Interviewer: The surface the binder covers is a patch of strands and loops on a HIRAN domain-containing protein from Clostridium, possibly a single domain of it. The binder is a nanobody, numbered sequentially along its chain.

The target sequence is: MKDNVIIIGYKDTEFENDKKEKISLIKVSYLTKNNGEAIGYLPSQTTFKDLDKQRILQSLDCVPGLFEAEYGVVPGKNNKPELKVISFNFVKPIQISSLFESK

The starting nanobody is: EVQLVESGGGLVQAGGSLRLSCAASGFTSNFDMTTWYRQAPGKEREWVAAIDNNGNTLYADSVKGRFTISRDNSKNTVYLQMNSLKPEDTAVYYCNVQILISPGYYLSYWGQGTQVTVSS

Structure prediction before any mutation:
Amino acid sequence: MKDNVIIIGYKDTEFENDKKEKISLIKVSYLTKNNGEAIGYLPSQTTFKDLDKQRILQSLDCVPGLFEAEYGVVPGKNNKPELKVISFNFVKPIQISSLFESK
Amino acid sequence: EVQLVESGGGLVQAGGSLRLSCAASGFTSNFDMTTWYRQAPGKEREWVAAIDNNGNTLYADSVKGRFTISRDNSKNTVYLQMNSLKPEDTAVYYCNVQILISPGYYLSYWGQGTQVTVSS
């Protein structure tokens, strides 16, 4: 399944946990089509770790921007199969920084 | 009416093979993920294999290398090829389908199950 999304931002984080293990992740925040359950657009967030993080970073040509998201089966909680966003394909940039300027 | 019908179960000797089918009818859209589950007597239901509508697959460790999940979009059917069957594979096998409505929200449907019995 593929769908258009607006990636509004991402955060690239590396840290050590309490067990001295290196944690490398990216959290991607995006908007999807409004399905009528809300007024406006409620953001979604997904996280990619390690090798998946590196692959996703290479696909984030310009953020914020319009992307095509692909959903697929991945291991979820307790290794149970779950449908999640597995990739983003860049379509075009979206300019939003000027919208925060004072009038 | 939405229906899921499993078939292809039966009695087989250890080392044998069976092919299960999960046929869907009454759906207005393709399902986004199909997962085979199994439940042995006195045990909790456990997932076995999953396939998405792009053909990506996931297998439980206990069946990896022996079972193959596949689908035929023209027939709206998902298959589970079970090779090198062991008595431990004896269970009722269920298919579960999911249709993604929005992030974090999906519809889920279950079949009635098909019995697989592997004799030693």

What is that surface like?

Designer: The target's strands supply nonpolar side chains such as Val73, Pro81 and Leu83, along with Tyr71 and the acidic Asp3. Its loops contribute Met1, Lys33, Glu37 and Leu42. All structures and binding effects here are computed, not measured. The starting nanobody, our first parent sequence, cannot be placed reliably on the target.

Interviewer: The first trial makes three swaps in the binder's CDR2: p.Asn54Asp, p.Thr57Ile and p.Leu58Pro. What happens?

Designer: The variant is predicted to bind worse. Neither it nor the parent sequence has a dependable position, so contacts cannot say why.

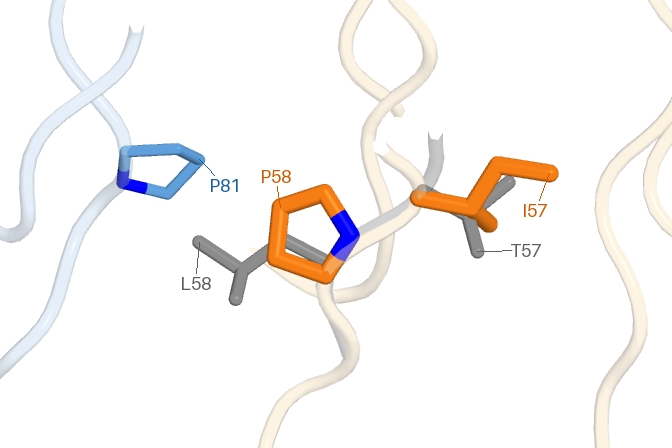
Swaps p.Leu58Pro and p.Thr57Ile near target Pro81, with the old binder laid onto the new pose; old side chains are gray, new ones orange and target residues blue. Only one of the repeated predictions is pictured each time, with dashes for its possible hydrogen bonds; only those that persist from model to model count as bonds in the text.

Interviewer: What about p.Ala50Gly and p.Asn53Met in CDR2, with p.Ser102Arg in CDR3?

Designer: This too is predicted to bind worse. Its placement stays uncertain, and no single swap can be blamed.

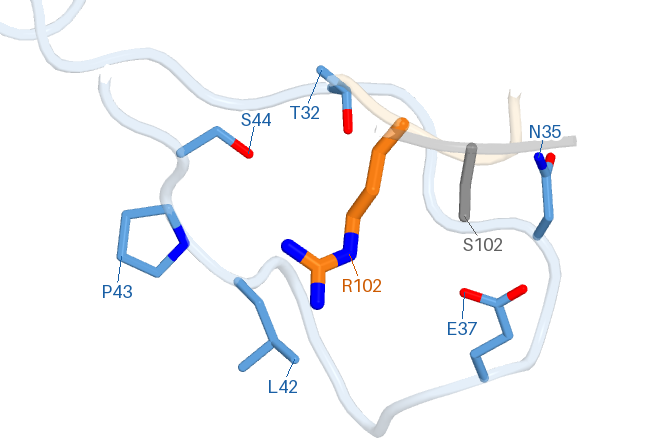
Swap p.Ser102Arg near target Thr32, Glu37 and Leu42.

Interviewer: And p.Asn54Lys alone?

Designer: It is predicted to bind worse. A long, positive side chain replaces a short amide, but there are no trustworthy contacts to interpret.

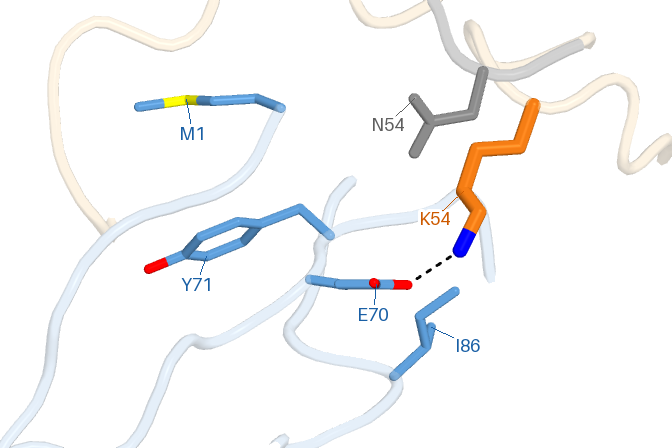
Swap p.Asn54Lys near target Met1, Glu70 and Tyr71.

Interviewer: How does p.Asp32Asn fare, in CDR1?

Designer: Predicted binding is about the same. Removing the charge leaves the nanobody's position unresolved, and the starting sequence remains the parent.

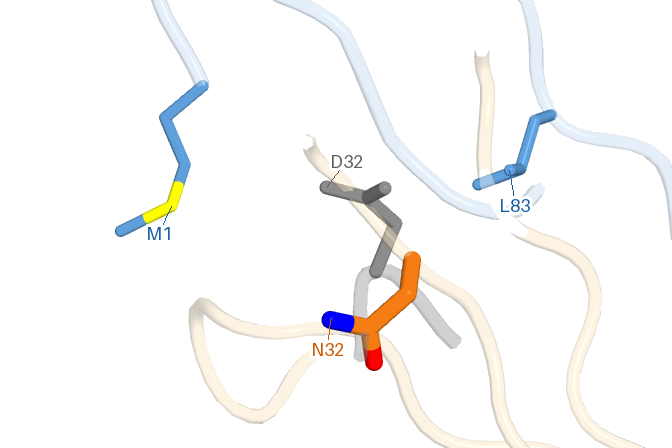
Swap p.Asp32Asn near target Met1 and Leu83.

Interviewer: Next come p.Asn30Ser and p.Met33Leu in CDR1, with p.Pro103Gly in CDR3.

Designer: Together they are predicted to bind better, and the variant becomes the parent sequence. A credible complex now appears. Binder Leu33 rests against target Val73, Glu82 and Leu83, a largely nonpolar setting that suits leucine. Binder Gly103 grazes target Thr32, Lys33, Leu42 and Ser44, while Ser30 makes no lasting contact. Glycine may free CDR3 to fit the surface, but the credit belongs to the set.

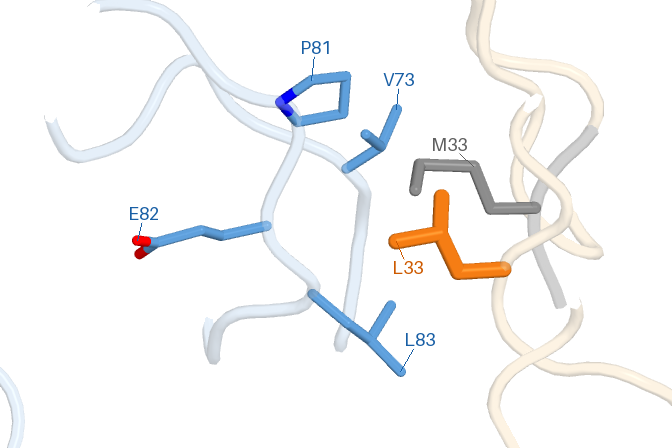
Swap p.Met33Leu near target Val73, Pro81, Glu82 and Leu83.

Interviewer: On that parent, what do p.Asp32Asn, p.Asn54Ile and p.Leu58Asn do?

Designer: The variant is predicted to bind far worse, and it loses its defined position. In the parent sequence, Asp32 lies against target Leu83, Asn54 brushes Met1, Glu70 and Tyr71, and Leu58 covers Val73, Val74, Pro75 and Pro81. A polar amide seems a poor match for those valines and prolines, though that swap is not isolated.

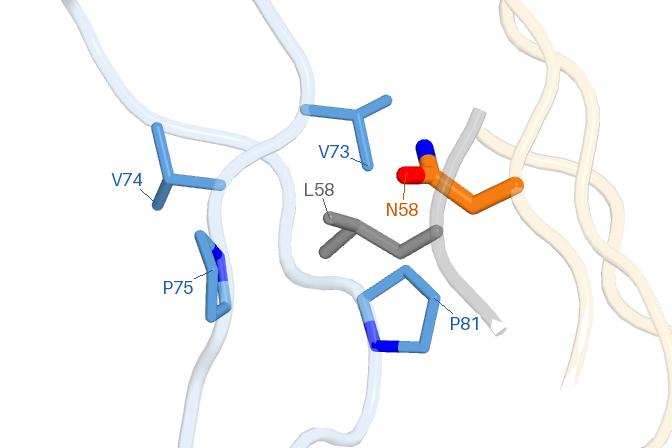
Swap p.Leu58Asn near target Val73, Val74, Pro75 and Pro81.

Interviewer: What of p.Asn56Phe in CDR2, with p.Ile101Val and p.Ser102Asn in CDR3?

Designer: That combination is predicted to bind worse. The parent's Asn56 skims target Val73, Ile101 leans on Glu37, and Ser102 hydrogen-bonds to the backbone of Lys33 and Asn35. The variant cannot be placed with confidence. Disturbing the small serine's fit against that loop is one possible cause.

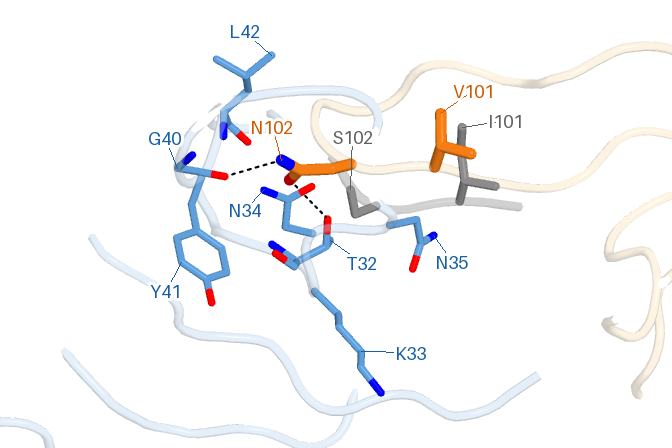
Swaps p.Ser102Asn and p.Ile101Val near target Lys33, Asn34 and Asn35.

Interviewer: Then p.Leu33Ala, p.Asn53Asp and, in CDR3, p.Tyr106Pro?

Designer: Predicted binding hardly changes, so the parent sequence stays. Of leucine's three target partners, Ala33 keeps only Leu83. Asp53 loses asparagine's hydrogen bond to the backbone of target Met1, and Pro106 gives up tyrosine's bond to the backbone of Leu83. New contacts, from binder Asp52 to target Gly72 and binder Leu100 to target Leu83, may compensate.

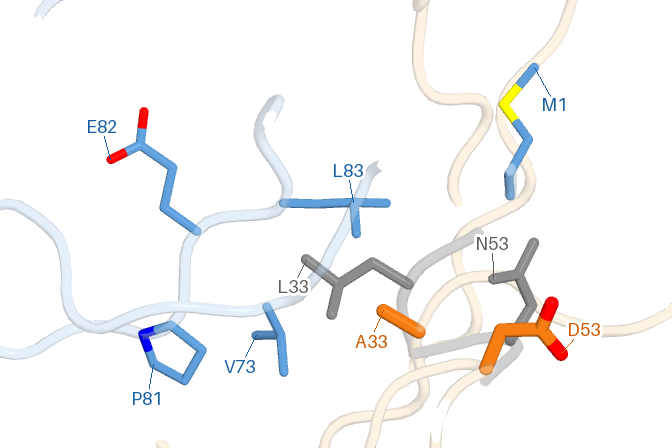
Swaps p.Leu33Ala and p.Asn53Asp near target Met1, Val73 and Leu83.

Interviewer: What does p.Asp32Asn do by itself on the current parent?

Designer: It is predicted to bind far better, and it is carried forward. Asn32 actually touches target Leu83 less than aspartate does, and binder Leu100 leaves target Met1. The gain appears next door, where binder Phe31 settles against target Met1, Asp3 and Tyr71. Perhaps shedding a negative charge lets CDR1 approach the acidic Asp3. The same swap makes no difference in the starting sequence, so its benefit seems to depend on the surrounding residues.

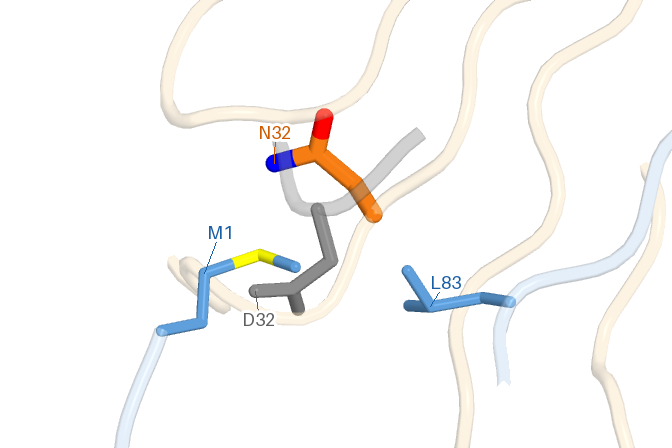
Swap p.Asp32Asn near target Met1 and Leu83.

Interviewer: And at that neighboring position, p.Phe31Lys?

Designer: It is predicted to bind about as well, and is not kept. Lysine retains contact with target Asp3 and Tyr71 and forms a salt bridge with Asp3, but loses Met1. The charge pair may simply offset the lost packing.

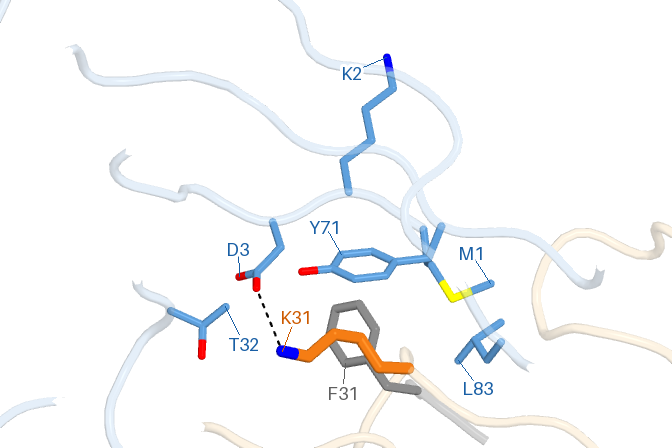
Swap p.Phe31Lys near target Met1, Asp3 and Tyr71.

Interviewer: How about p.Asn53Arg in CDR2?

Designer: This one is predicted to bind far worse. Arginine lies against target Met1 just as asparagine does, but binder Phe31 loses Met1, Asp3 and Tyr71. Binder Asn54 and Ser102 gain hydrogen bonds to the target backbone at Tyr71 and Leu42, and Asn32 sits closer against Leu83, without making up for it. The bulky arginine may displace CDR1.

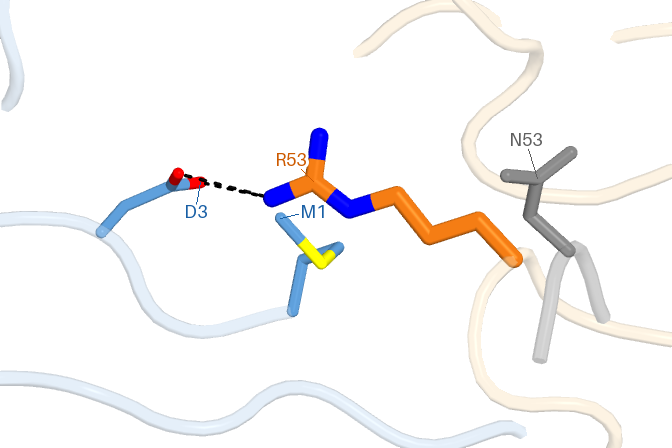
Swap p.Asn53Arg near target Met1 and Asp3.

Interviewer: Suppose p.Phe31Lys, p.Asn53Arg and p.Ile101Lys come together?

Designer: The trio is predicted to bind far worse. With no reliable placement, Phe31's contacts, Asn53's hold on target Met1 and Ile101's light touch on Glu37 have no clear replacements. Arginine is the likely culprit, given its effect alone.

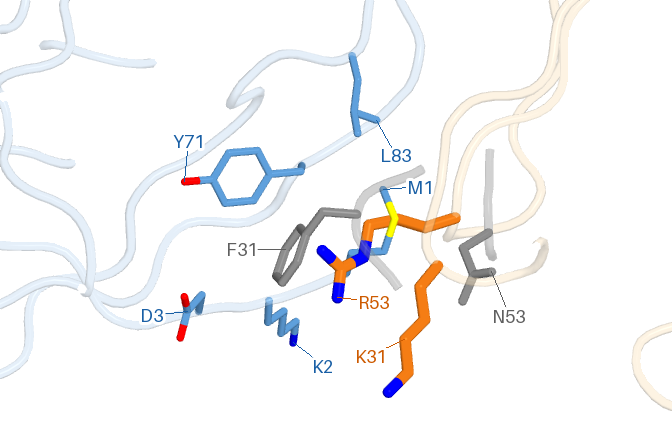
Swaps p.Phe31Lys and p.Asn53Arg near target Met1, Asp3 and Tyr71, with the variant laid onto the earlier design's pose.

Interviewer: And p.Ile101Lys on its own?

Designer: There is no real change in predicted binding. Where isoleucine just reaches target Glu37, lysine lies alongside it and forms a salt bridge. Exposed charge pairs often gain little because water competes for them, which may apply here.

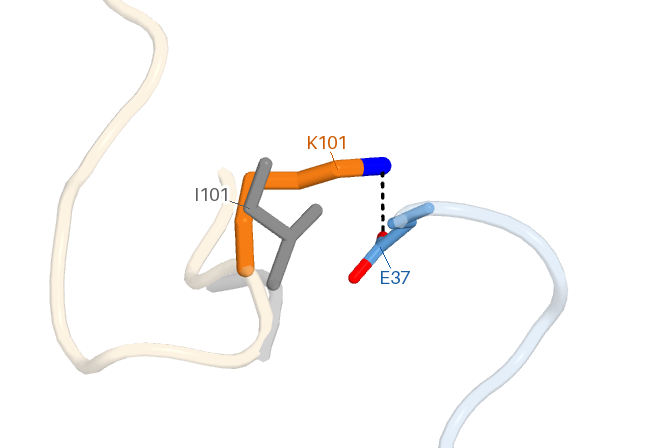
Swap p.Ile101Lys near target Glu37.

Interviewer: What does p.Asn54Ser bring?

Designer: Predicted binding stays level, and the parent sequence is unchanged. Asparagine rests against target Met1, whereas serine hydrogen-bonds to its backbone. Either small polar residue seems acceptable.

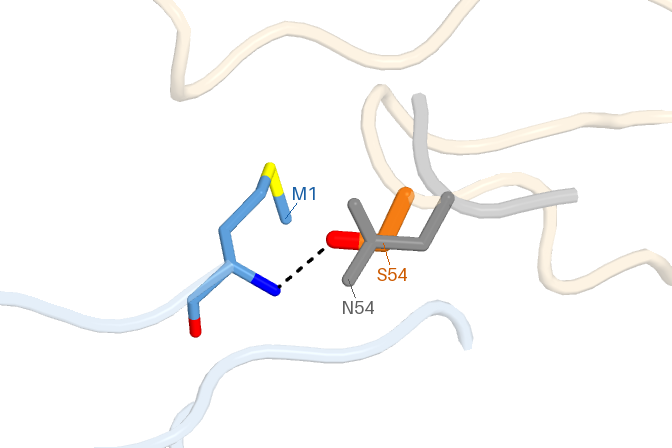
Swap p.Asn54Ser near target Met1.

Interviewer: Back in CDR3, what about p.Gly103Val?

Designer: It is predicted to bind far worse. Glycine sits lightly against target Thr32, Leu42, Pro43 and Ser44, and with valine no dependable complex emerges. The branched side chain may lack room, or the loop may need a backbone shape that glycine adopts most easily.

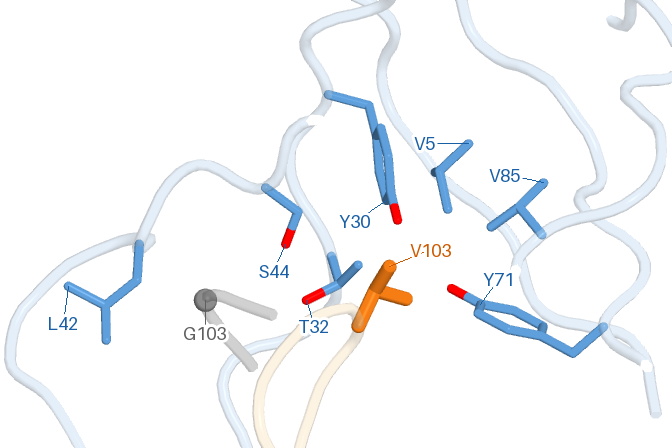
Swap p.Gly103Val near target Thr32, Leu42 and Ser44, with the variant laid onto the earlier design's pose.

Interviewer: Take p.Asn54Tyr, p.Ser102Tyr and p.Tyr106Met together.

Designer: That variant is predicted to bind far worse, and its position is uncertain. In the parent sequence, Asn54 contacts target Met1, Ser102 brushes Thr32, Lys33, Glu37 and Leu42, and Tyr106 hydrogen-bonds to the backbone of Leu83. Two large rings replacing small residues could crowd the interface, but the effects cannot be separated.

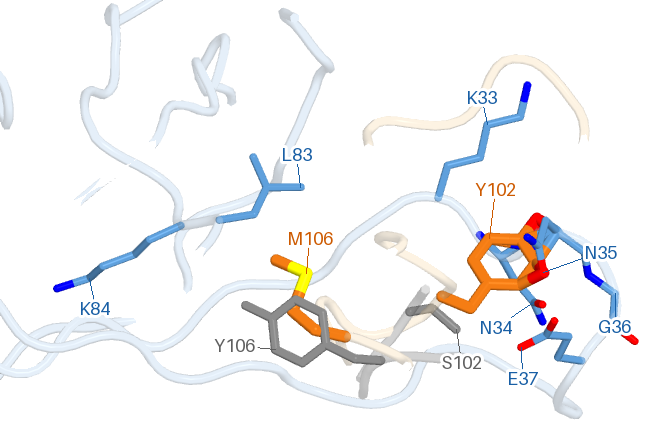
Swaps p.Ser102Tyr and p.Tyr106Met near target Lys33, Glu37 and Leu83.

Interviewer: What happens with p.Phe31Lys, p.Ile101Lys and another CDR3 swap, p.Gln98Glu?

Designer: The result is predicted to bind better and becomes the parent sequence. Lys31 keeps all of phenylalanine's target partners, Met1, Asp3 and Tyr71, adding a salt bridge to Asp3 and a hydrogen bond to Tyr71. Lys101 lies more fully against target Glu37 than isoleucine does, though without a salt bridge here. Glu98 drops glutamine's faint contact with target Pro81 and makes no stable one. Each lysine alone changes little, and Glu98 is never tried alone, so the gain belongs to the combination.

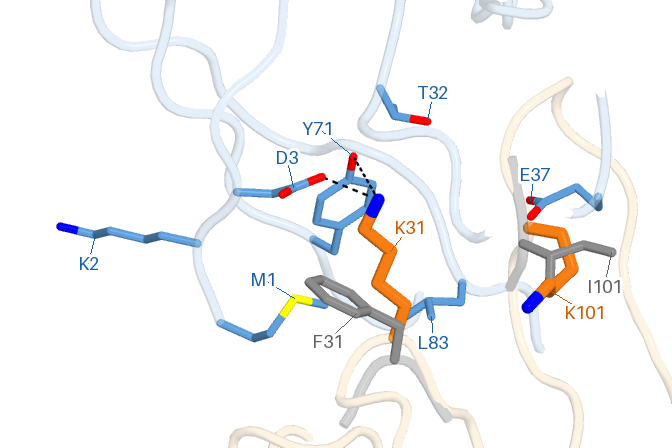
Swaps p.Phe31Lys and p.Ile101Lys near target Asp3, Glu37 and Tyr71.

Interviewer: From there, how do p.Asp52Tyr and p.Asn56Trp in CDR2 fare with p.Tyr106His?

Designer: They are predicted to bind far worse, leaving no convincing placement. The parent's Asp52 and Tyr106 hydrogen-bond to the target backbone at Val73 and Leu83, while Asn56 skims Gly72 and Val73. Large aromatics may not fit so close to that strand, though any of the swaps could contribute.

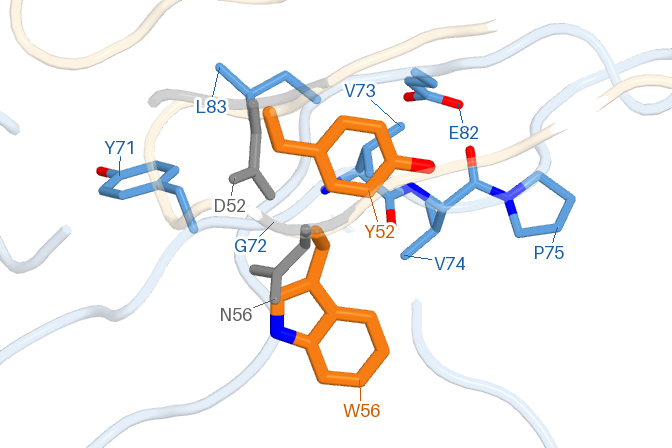
Swaps p.Asp52Tyr and p.Asn56Trp near target Gly72 and Val73, with the variant laid onto the earlier design's pose.

Interviewer: And p.Ser30Ile, p.Asn54Tyr and p.Leu58Phe?

Designer: This set is predicted to bind far worse, and cannot be positioned reliably. In the parent sequence, Ser30 grazes target Met1, Asn54 hydrogen-bonds to its backbone, and Leu58 covers Val73, Pro75 and Pro81. All three swaps add bulk, so crowding is plausible but unproven.

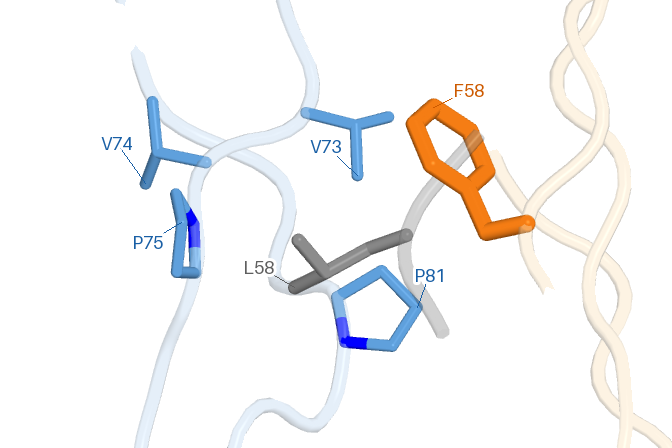
Swap p.Leu58Phe near target Val73, Pro75 and Pro81.

Interviewer: Which design comes out best overall?

Designer: The one carrying p.Asn30Ser, p.Phe31Lys, p.Asp32Asn, p.Met33Leu, p.Gln98Glu, p.Ile101Lys and p.Pro103Gly. It is predicted to bind far better than the start, with moderate confidence in the modelled interface.

Its sequence is: EVQLVESGGGLVQAGGSLRLSCAASGFTSSKNLTTWYRQAPGKEREWVAAIDNNGNTLYADSVKGRFTISRDNSKNTVYLQMNSLKPEDTAVYYCNVEILKSGGYYLSYWGQGTQVTVSS

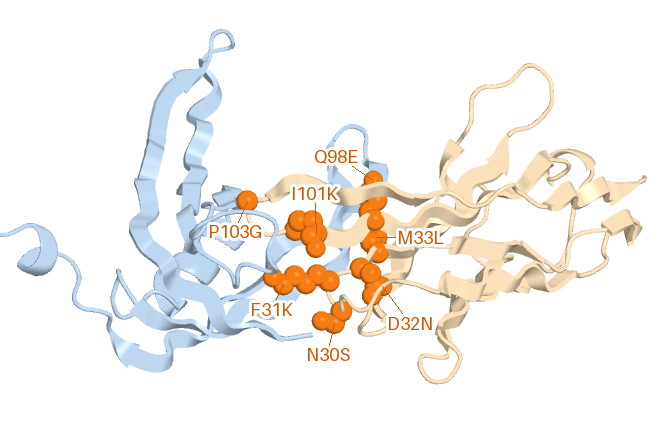
The whole final complex, with the target pale blue, the binder pale orange and side chains that differ from the start as orange spheres.

Interviewer: So what does this target want from a binder?

Designer: The predictions favor nonpolar cover for the target's Val73, Pro75, Pro81 and Leu83, supplied by binder Leu33, Ala50, Leu58 and the framework's Trp47, although a variant with Ala33 holds level. Beside that patch, they favor a long or aromatic side chain at binder position 31 reaching target Met1, Asp3 and Tyr71, with neutral asparagine at 32. Binder Leu100 also meets Tyr71. Lysines at 31 and 101 suit target Asp3 and Glu37, but show a gain only when combined with each other and Glu98.

Small residues make the close polar contacts. Binder Asp52 and Asn54 hydrogen-bond to the target backbone at Val73 and Met1, Ser102 bonds to Glu37, and the backbones of Gly103 and Gly104 bond to Ser44. The larger Tyr106 adds a bond to the backbone of target Leu83.

The clearest things to avoid in the binder are arginine at 53, valine at 103 and a return to aspartate at 32. Large side chains at 52, 54, 56 and 102, or replacing Leu58, also look unfavorable, though that evidence comes mostly from grouped swaps.